# Designing a minibinder against a pyruvate/ketoisovalerate oxidoreductase domain

The target, a pyruvate/ketoisovalerate oxidoreductase catalytic domain-containing protein from Carboxydothermus: MGKNFLMAGFGGQGVLLMGELLAKAALLENKGVSWLPAYGPEMRGGTANCAVVIEEEGEVVSPLVFEPEVLVAFNKPSYLKFLPKTVPGGIVIVNSDLVDVKLSGPVRQVFLPANQACLELGSMKAVNIYLLGALIALTSVVKAETILGVLKEVFGPKGVYPLNEKAFWRGYDDAGKRANHVETVN

The starting binder, 67 residues long: LREKFPYLSEDDIEDLEVIARVLNIMPNQEAEIFVQGKDGEERAKDIYEFLGEKGVKPSRVKVFIEN

The two are predicted to dock like this:
């Protein structure tokens, strides 16, 4: 599956936390992992990006993700900026509630209503976990079980694990249903 | 916390806390942070001080100031 991930959005959208959860899960599965934030503080149009590289064997040689194999676009500016940088044949997961355009490209684009789905579950604070579920469904880079364990560790003490578990599975299921609707548009 | 770090918002602090946690879990990992604008040097200073208070040495963080 893909091994180079870029999660891209604005500060406060949980982009970096999504990357942390993915990286922790990969470590628990004894994989090589690098994690590289690209963060612009809020006062000047604060973007938040997280590059995660996962190697099945050996150490990660370079943490830089110039051409992601998997892009998670939390919002429209991130989508527009990073879609053209995604490798041909790569996967792009898009929050369709914040991205109202679909640009052409030699990539598999999966548009998911993350905000609406999480509102139905009770809180938009779980959008990053919804998108994480979608990422796991589309890539299988780590086992869903491993992610759930990390979610329990992080959200259990806060009393919000049940919500985040539901968000994870909702994103996983929604992405799975769309797995056969891949479009490659030139 | 805002008084101590006037160039970091509440959202910035939440995201920098993630950065600090991951760097402490992965001791050989480094972070790159891109700051924009005329306050870039002040913001970079706040970032280094905040992460330093969380146990992250400055040598593990590169702050790039963009205009």

The target's site comprises a helical face (Leu16, Leu17, Glu20, Ala23, Lys24, Leu27), strand residues (Val33, Trp35 through Gly40) and loops (Gly11, Gly12, Pro41, Glu42). The binder meets it mainly with its first helix, first strand and the loop between them. All structures and binding outcomes here are computed, not measured.

Each variant is built on and compared with the current lead, initially the starting binder. Substitutions always refer to the binder.

## The strand and its flanks

Should aspartate 11 to leucine and phenylalanine 34 to leucine be adopted, the target is predicted to be held more weakly. The binder's Asp11 rests against target Gly12, while its Phe34 touches target Ala38 and forms backbone hydrogen bonds with Tyr39 and Gly40. The variant has no reliable pose to explain the loss.

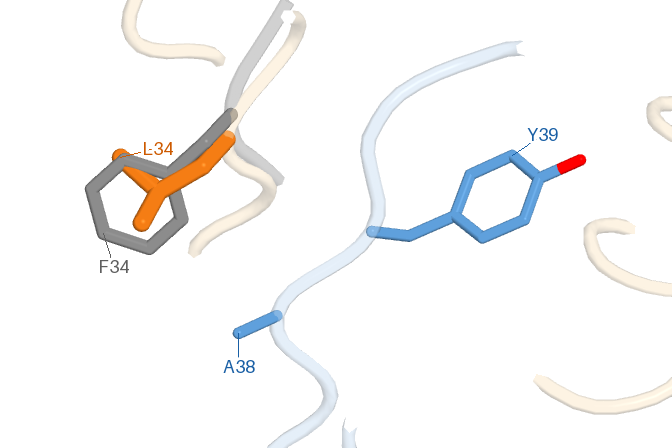
Phenylalanine 34 to leucine, overlaid on the earlier pose near target Ala38 and Tyr39, with the old side chain gray, the new orange and target residues blue. These views use one predicted model apiece and draw its polar contacts as dashes; the text counts only contacts that most of the models share.

Arginine 43 to methionine leaves a stronger predicted binder, which becomes the current lead. Both side chains reach from the second helix to target Pro41. Uncharged methionine plausibly suits proline's nonpolar ring better.

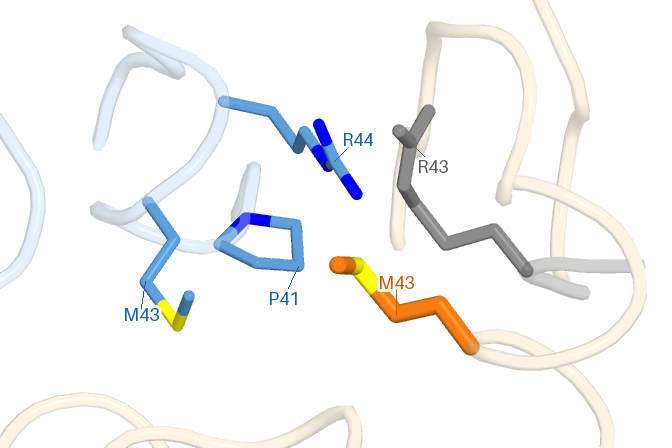
Arginine 43 to methionine, with target Pro41, Met43 and Arg44.

With glutamate 32 to histidine and methionine 43 to arginine in place, the binder is predicted to underperform the current lead. Either residue at strand position 32 only grazes the target. Arginine gives up the packing on target Pro41, making the reversal a likely contributor.

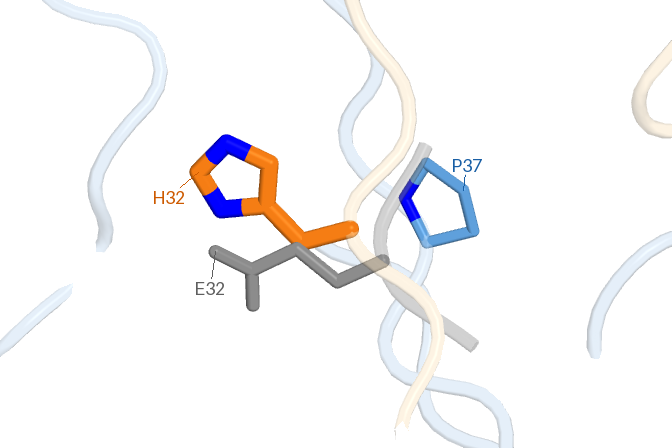
Glutamate 32 to histidine, with target Pro37.

Should methionine 26 to glutamine and valine 35 to threonine be adopted, the modelled grip weakens. Loop position 26 loses its packing on target Val33, strand position 35 now only brushes target Pro41, and binder Ala31 leaves target Pro37. Both substitutions put polar groups against nonpolar surfaces, and either could be responsible.

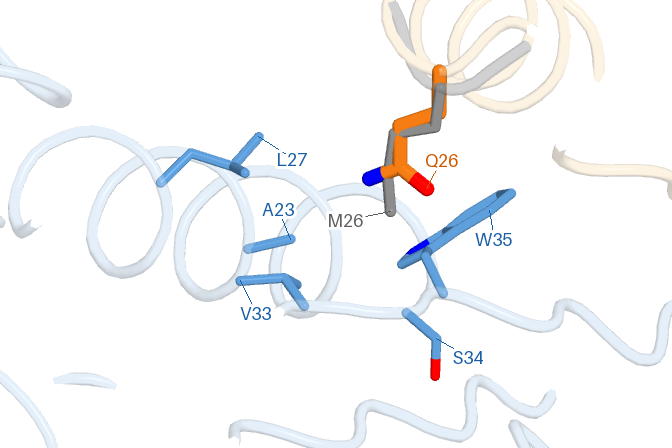
Methionine 26 to glutamine, with target Leu27, Val33 and Trp35.

## The first helix and the adjoining loop

Aspartate 12 to histidine with isoleucine 19 to asparagine leaves a far weaker predicted binder, without a dependable pose. In the lead, Asp12 touches target Pro41 and hydrogen-bonds to Tyr39 and the Glu42 backbone. Binder Ile19 lies against target Leu16, Trp35 and Pro37, a greasy patch that probably suits asparagine poorly.

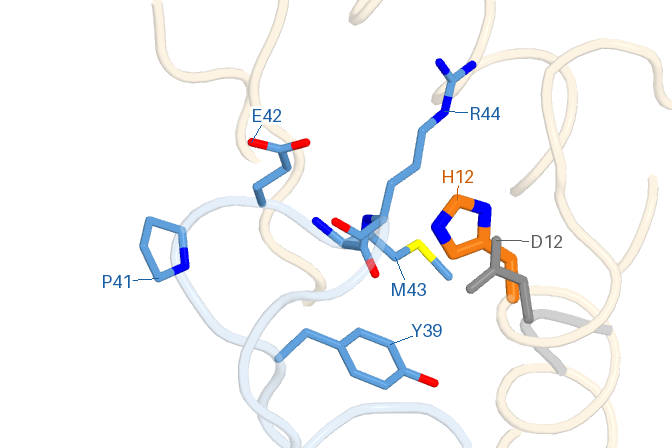
Aspartate 12 to histidine, with target Tyr39, Pro41 and Glu42.

With aspartate 15 to tryptophan and aspartate 39 to glutamate, the binder is expected to fall far below the current lead. Its Asp15 hydrogen-bonds to the target's Gly12 backbone and nestles against Leu16 and Tyr39; its loop residue Asp39 makes no steady contact. Tryptophan may be too bulky here, though no trustworthy pose emerges to confirm this.

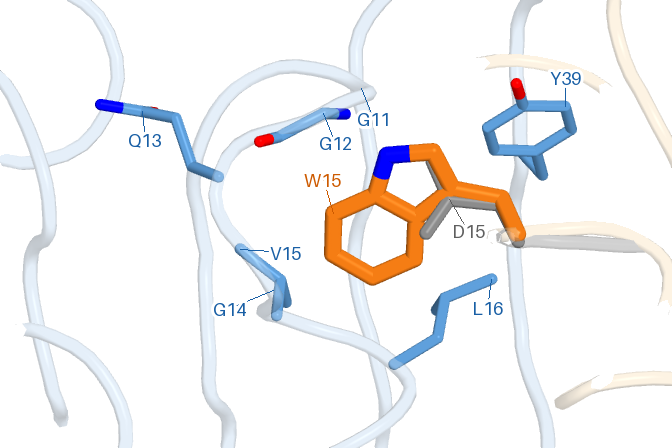
Aspartate 15 to tryptophan, overlaid on the earlier pose near target Gly12, Leu16 and Tyr39.

Should valine 22 to methionine and glutamine 29 to threonine be adopted, the predicted hold tightens, so both enter the current lead. Methionine keeps valine's partners, target Glu20 and Trp35, and its flexible chain may fit the indole ring better. Threonine retains the hydrogen bond to the target's Trp35 backbone but drops the Ser34 contact. Binder Ile33 also gains target Pro41. Neither substitution can claim sole credit.

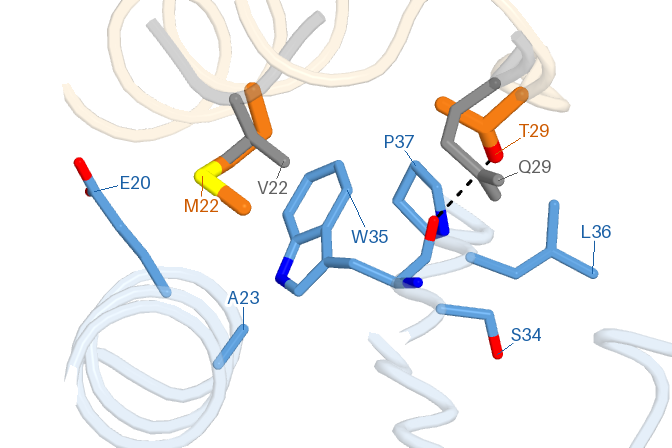
Valine 22 to methionine and glutamine 29 to threonine, with target Glu20, Ser34 and Trp35.

Reverting methionine 22 to valine and methionine 43 to arginine leaves a much weaker predicted binder. Valine still touches target Glu20 and Trp35, but arginine finds no steady partner. Binder Asp12 and Ile33 also lose target Pro41, and binder Glu32 loses its backbone bond to target Tyr39, suggesting that this whole end loosens.

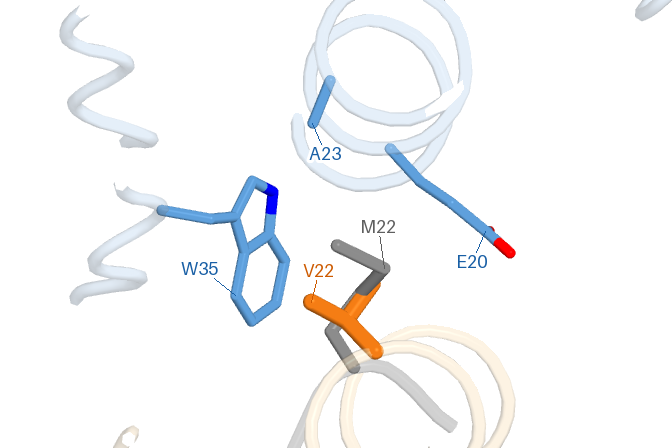
Methionine 22 to valine, with target Glu20, Ala23 and Trp35.

With methionine 22 to tyrosine alone, the binder is predicted to trail the current lead badly. No convincing pose remains. The space beside target Glu20 and Trp35 accepts valine or methionine but apparently not this rigid ring.

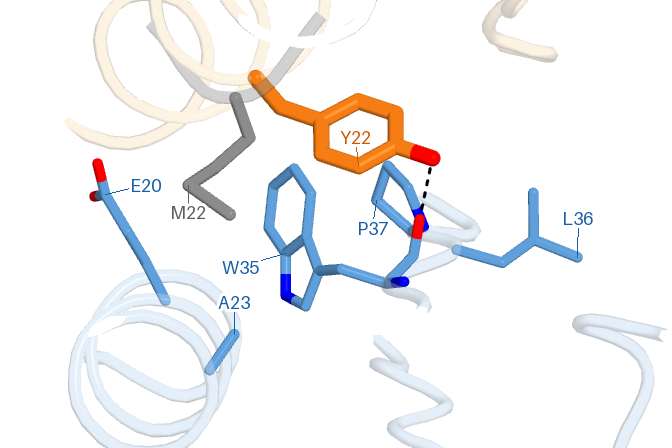
Methionine 22 to tyrosine, with target Glu20, Ala23 and Trp35.

## The strand edge and the charged helical face

Should phenylalanine 34 to valine and glutamine 36 to tryptophan be adopted, the target is expected to be held far more weakly. Valine keeps the backbone bond to target Tyr39 and touches Ala38. Tryptophan, replacing a residue with no steady partner, covers target Ala38 through Gly40. Despite these and other new contacts, binder Asp12, Asp15 and Glu32 all lose interactions with target Tyr39. The added packing seems to displace more valuable contacts.

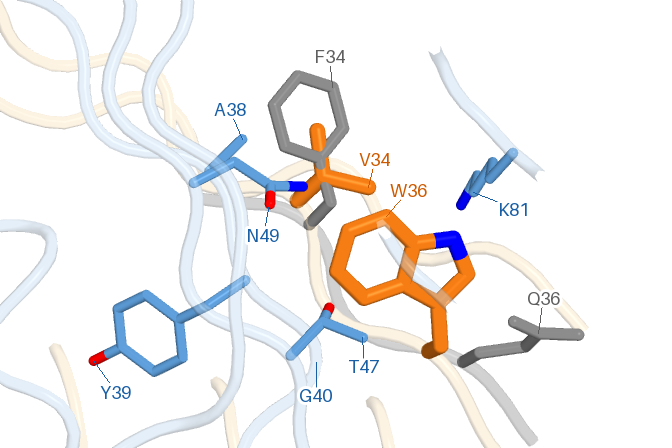
Phenylalanine 34 to valine and glutamine 36 to tryptophan, with the old binder overlaid on the new pose near target Ala38, Tyr39 and Gly40.

Arginine 21 to phenylalanine leaves a far weaker predicted binder. Arginine, on the first helix, forms a salt bridge with target Glu20 despite the nearby positive Lys24. Phenylalanine lies against both but cannot pair with a charge, and binder Ile33 loses target Pro41. The salt bridge probably matters more than the new packing.

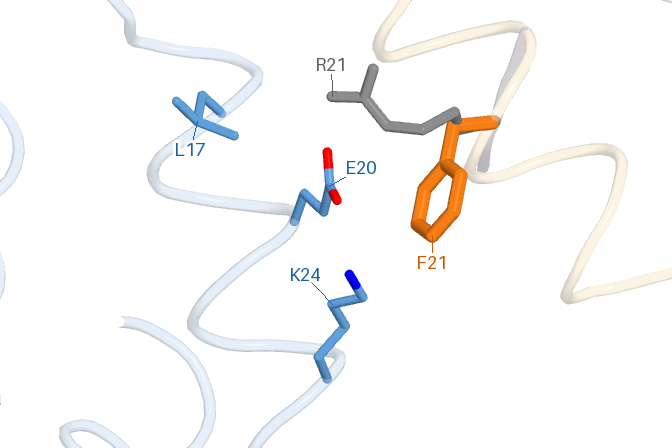
Arginine 21 to phenylalanine, with target Leu17, Glu20 and Lys24.

With glutamate 32 to glutamine, the binder roughly matches the current lead in prediction and is not carried forward. The backbone bond to target Tyr39 persists, while that to Pro37 goes. This position appears to work through its main chain, with little need for charge.

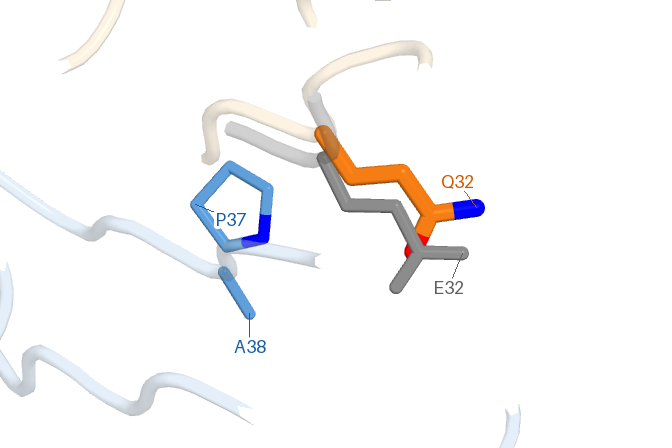
Glutamate 32 to glutamine, with target Pro37 and Ala38.

## Along the first helix and its neighbouring loop

Should aspartate 11 to tyrosine and methionine 22 to aspartate be adopted, the computed hold becomes much weaker, and the pose uncertain. Tyrosine might crowd target Gly12, where Asp11 rests. Aspartate at 22 would bring negative charge beside target Glu20 and remove nonpolar cover from Trp35. Either could do the damage.

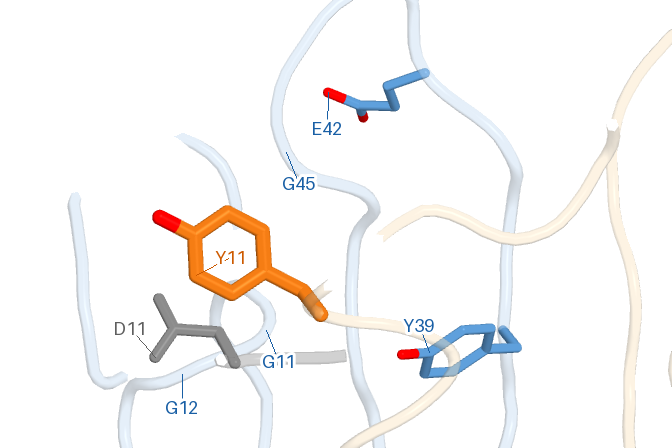
Aspartate 11 to tyrosine, with target Gly11, Gly12 and Tyr39.

Arginine 21 to lysine with methionine 26 to leucine leaves a weaker predicted binder. Lysine preserves the salt bridge to target Glu20, although binder Val18 loses contact with that residue. Leucine keeps target Trp35 but misses Leu27 and Val33, so methionine's longer reach may matter.

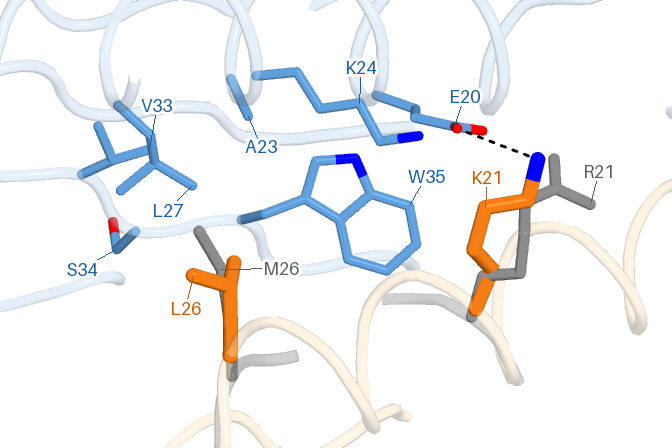
Arginine 21 to lysine and methionine 26 to leucine, with target Glu20, Leu27, Val33 and Trp35.

With aspartate 15 to asparagine and methionine 22 to valine, the binder is predicted to underperform the current lead. Asparagine still touches target Leu16 and Tyr39, but its hydrogen bond shifts from the Gly12 backbone to Gly11. Valine keeps methionine's partners, and binder Asp12 loses target Pro41. These small shifts do not single out a cause.

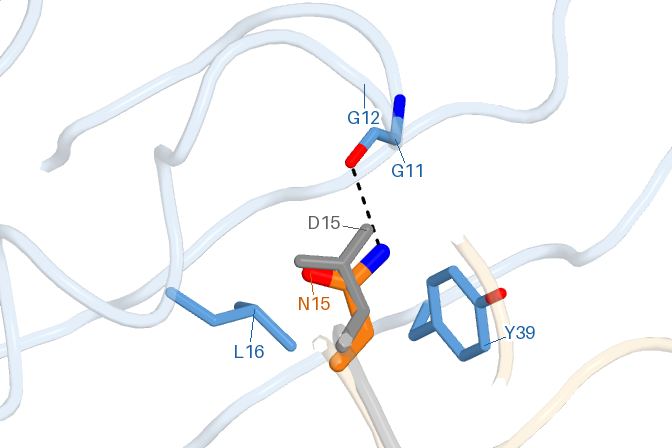
Aspartate 15 to asparagine, with target Gly11, Gly12, Leu16 and Tyr39.

Should aspartate 12 to valine and glutamate 30 to arginine be adopted, the target is predicted to be held more tightly, and both are kept. Valine gives up the hydrogen bond to target Tyr39 but offers Pro41 a nonpolar neighbour. Binder Asp15 now hydrogen-bonds to that tyrosine, and binder Leu16 settles against it. Meanwhile, binder Ile19 loses target Pro37, and binder Glu32 its backbone bond to target Tyr39. Loop position 30 only skims the target before and after, so valine is the likelier contributor, though it is not tested alone.

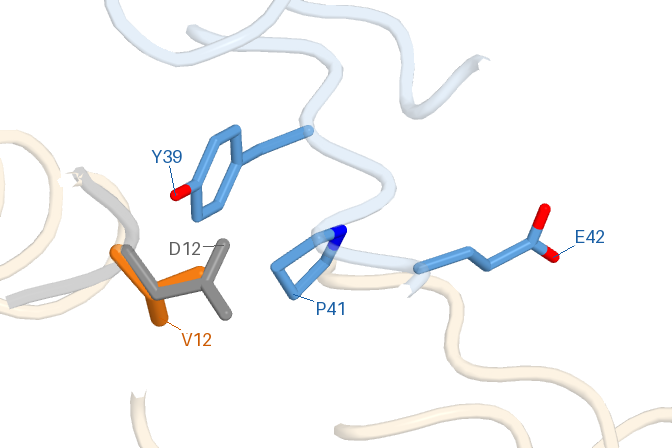
Aspartate 12 to valine, with target Tyr39, Pro41 and Glu42.

## What the target wants

The best design carries Val12, Met22, Thr29, Arg30 and Met43. Its modelled interface is confident, and it is predicted to bind far better than the start.

Its sequence: LREKFPYLSEDVIEDLEVIARMLNIMPNTRAEIFVQGKDGEEMAKDIYEFLGEKGVKPSRVKVFIEN

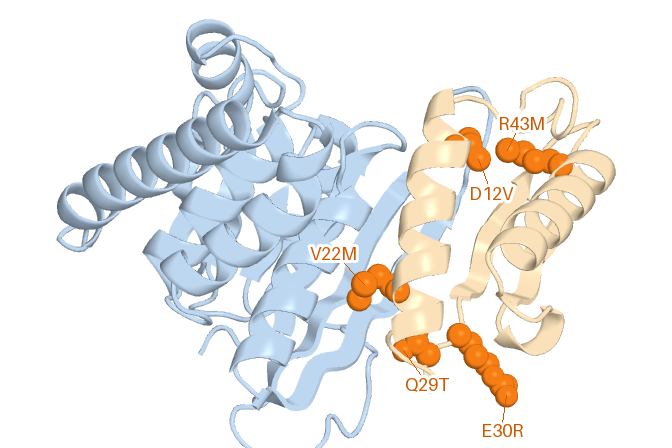
The final complex, target pale blue and binder pale orange, with side chains that differ from the start as orange spheres.

The predictions favor nonpolar side chains around target Pro41, supplied by binder Val12, Ile33, Val35 and Met43. Target Trp35 suits a similar cover from binder Val18, Met22 and Met26, while binder Ile19 lies against target Leu16 and Tyr39.

The favored polar anchors are binder Asp15, bonded to target Gly12 and Tyr39; binder Arg21, paired with target Glu20; and the backbone of binder Phe34, bonded to target Tyr39.

The predictions argue against aromatic rings at binder positions 21 and 22, and against arginine at 43. More tentatively, since these come from paired substitutions, avoid bulky residues at 11, 15 and 36, polar ones at 19, 26 and 35, and negative charge at 22.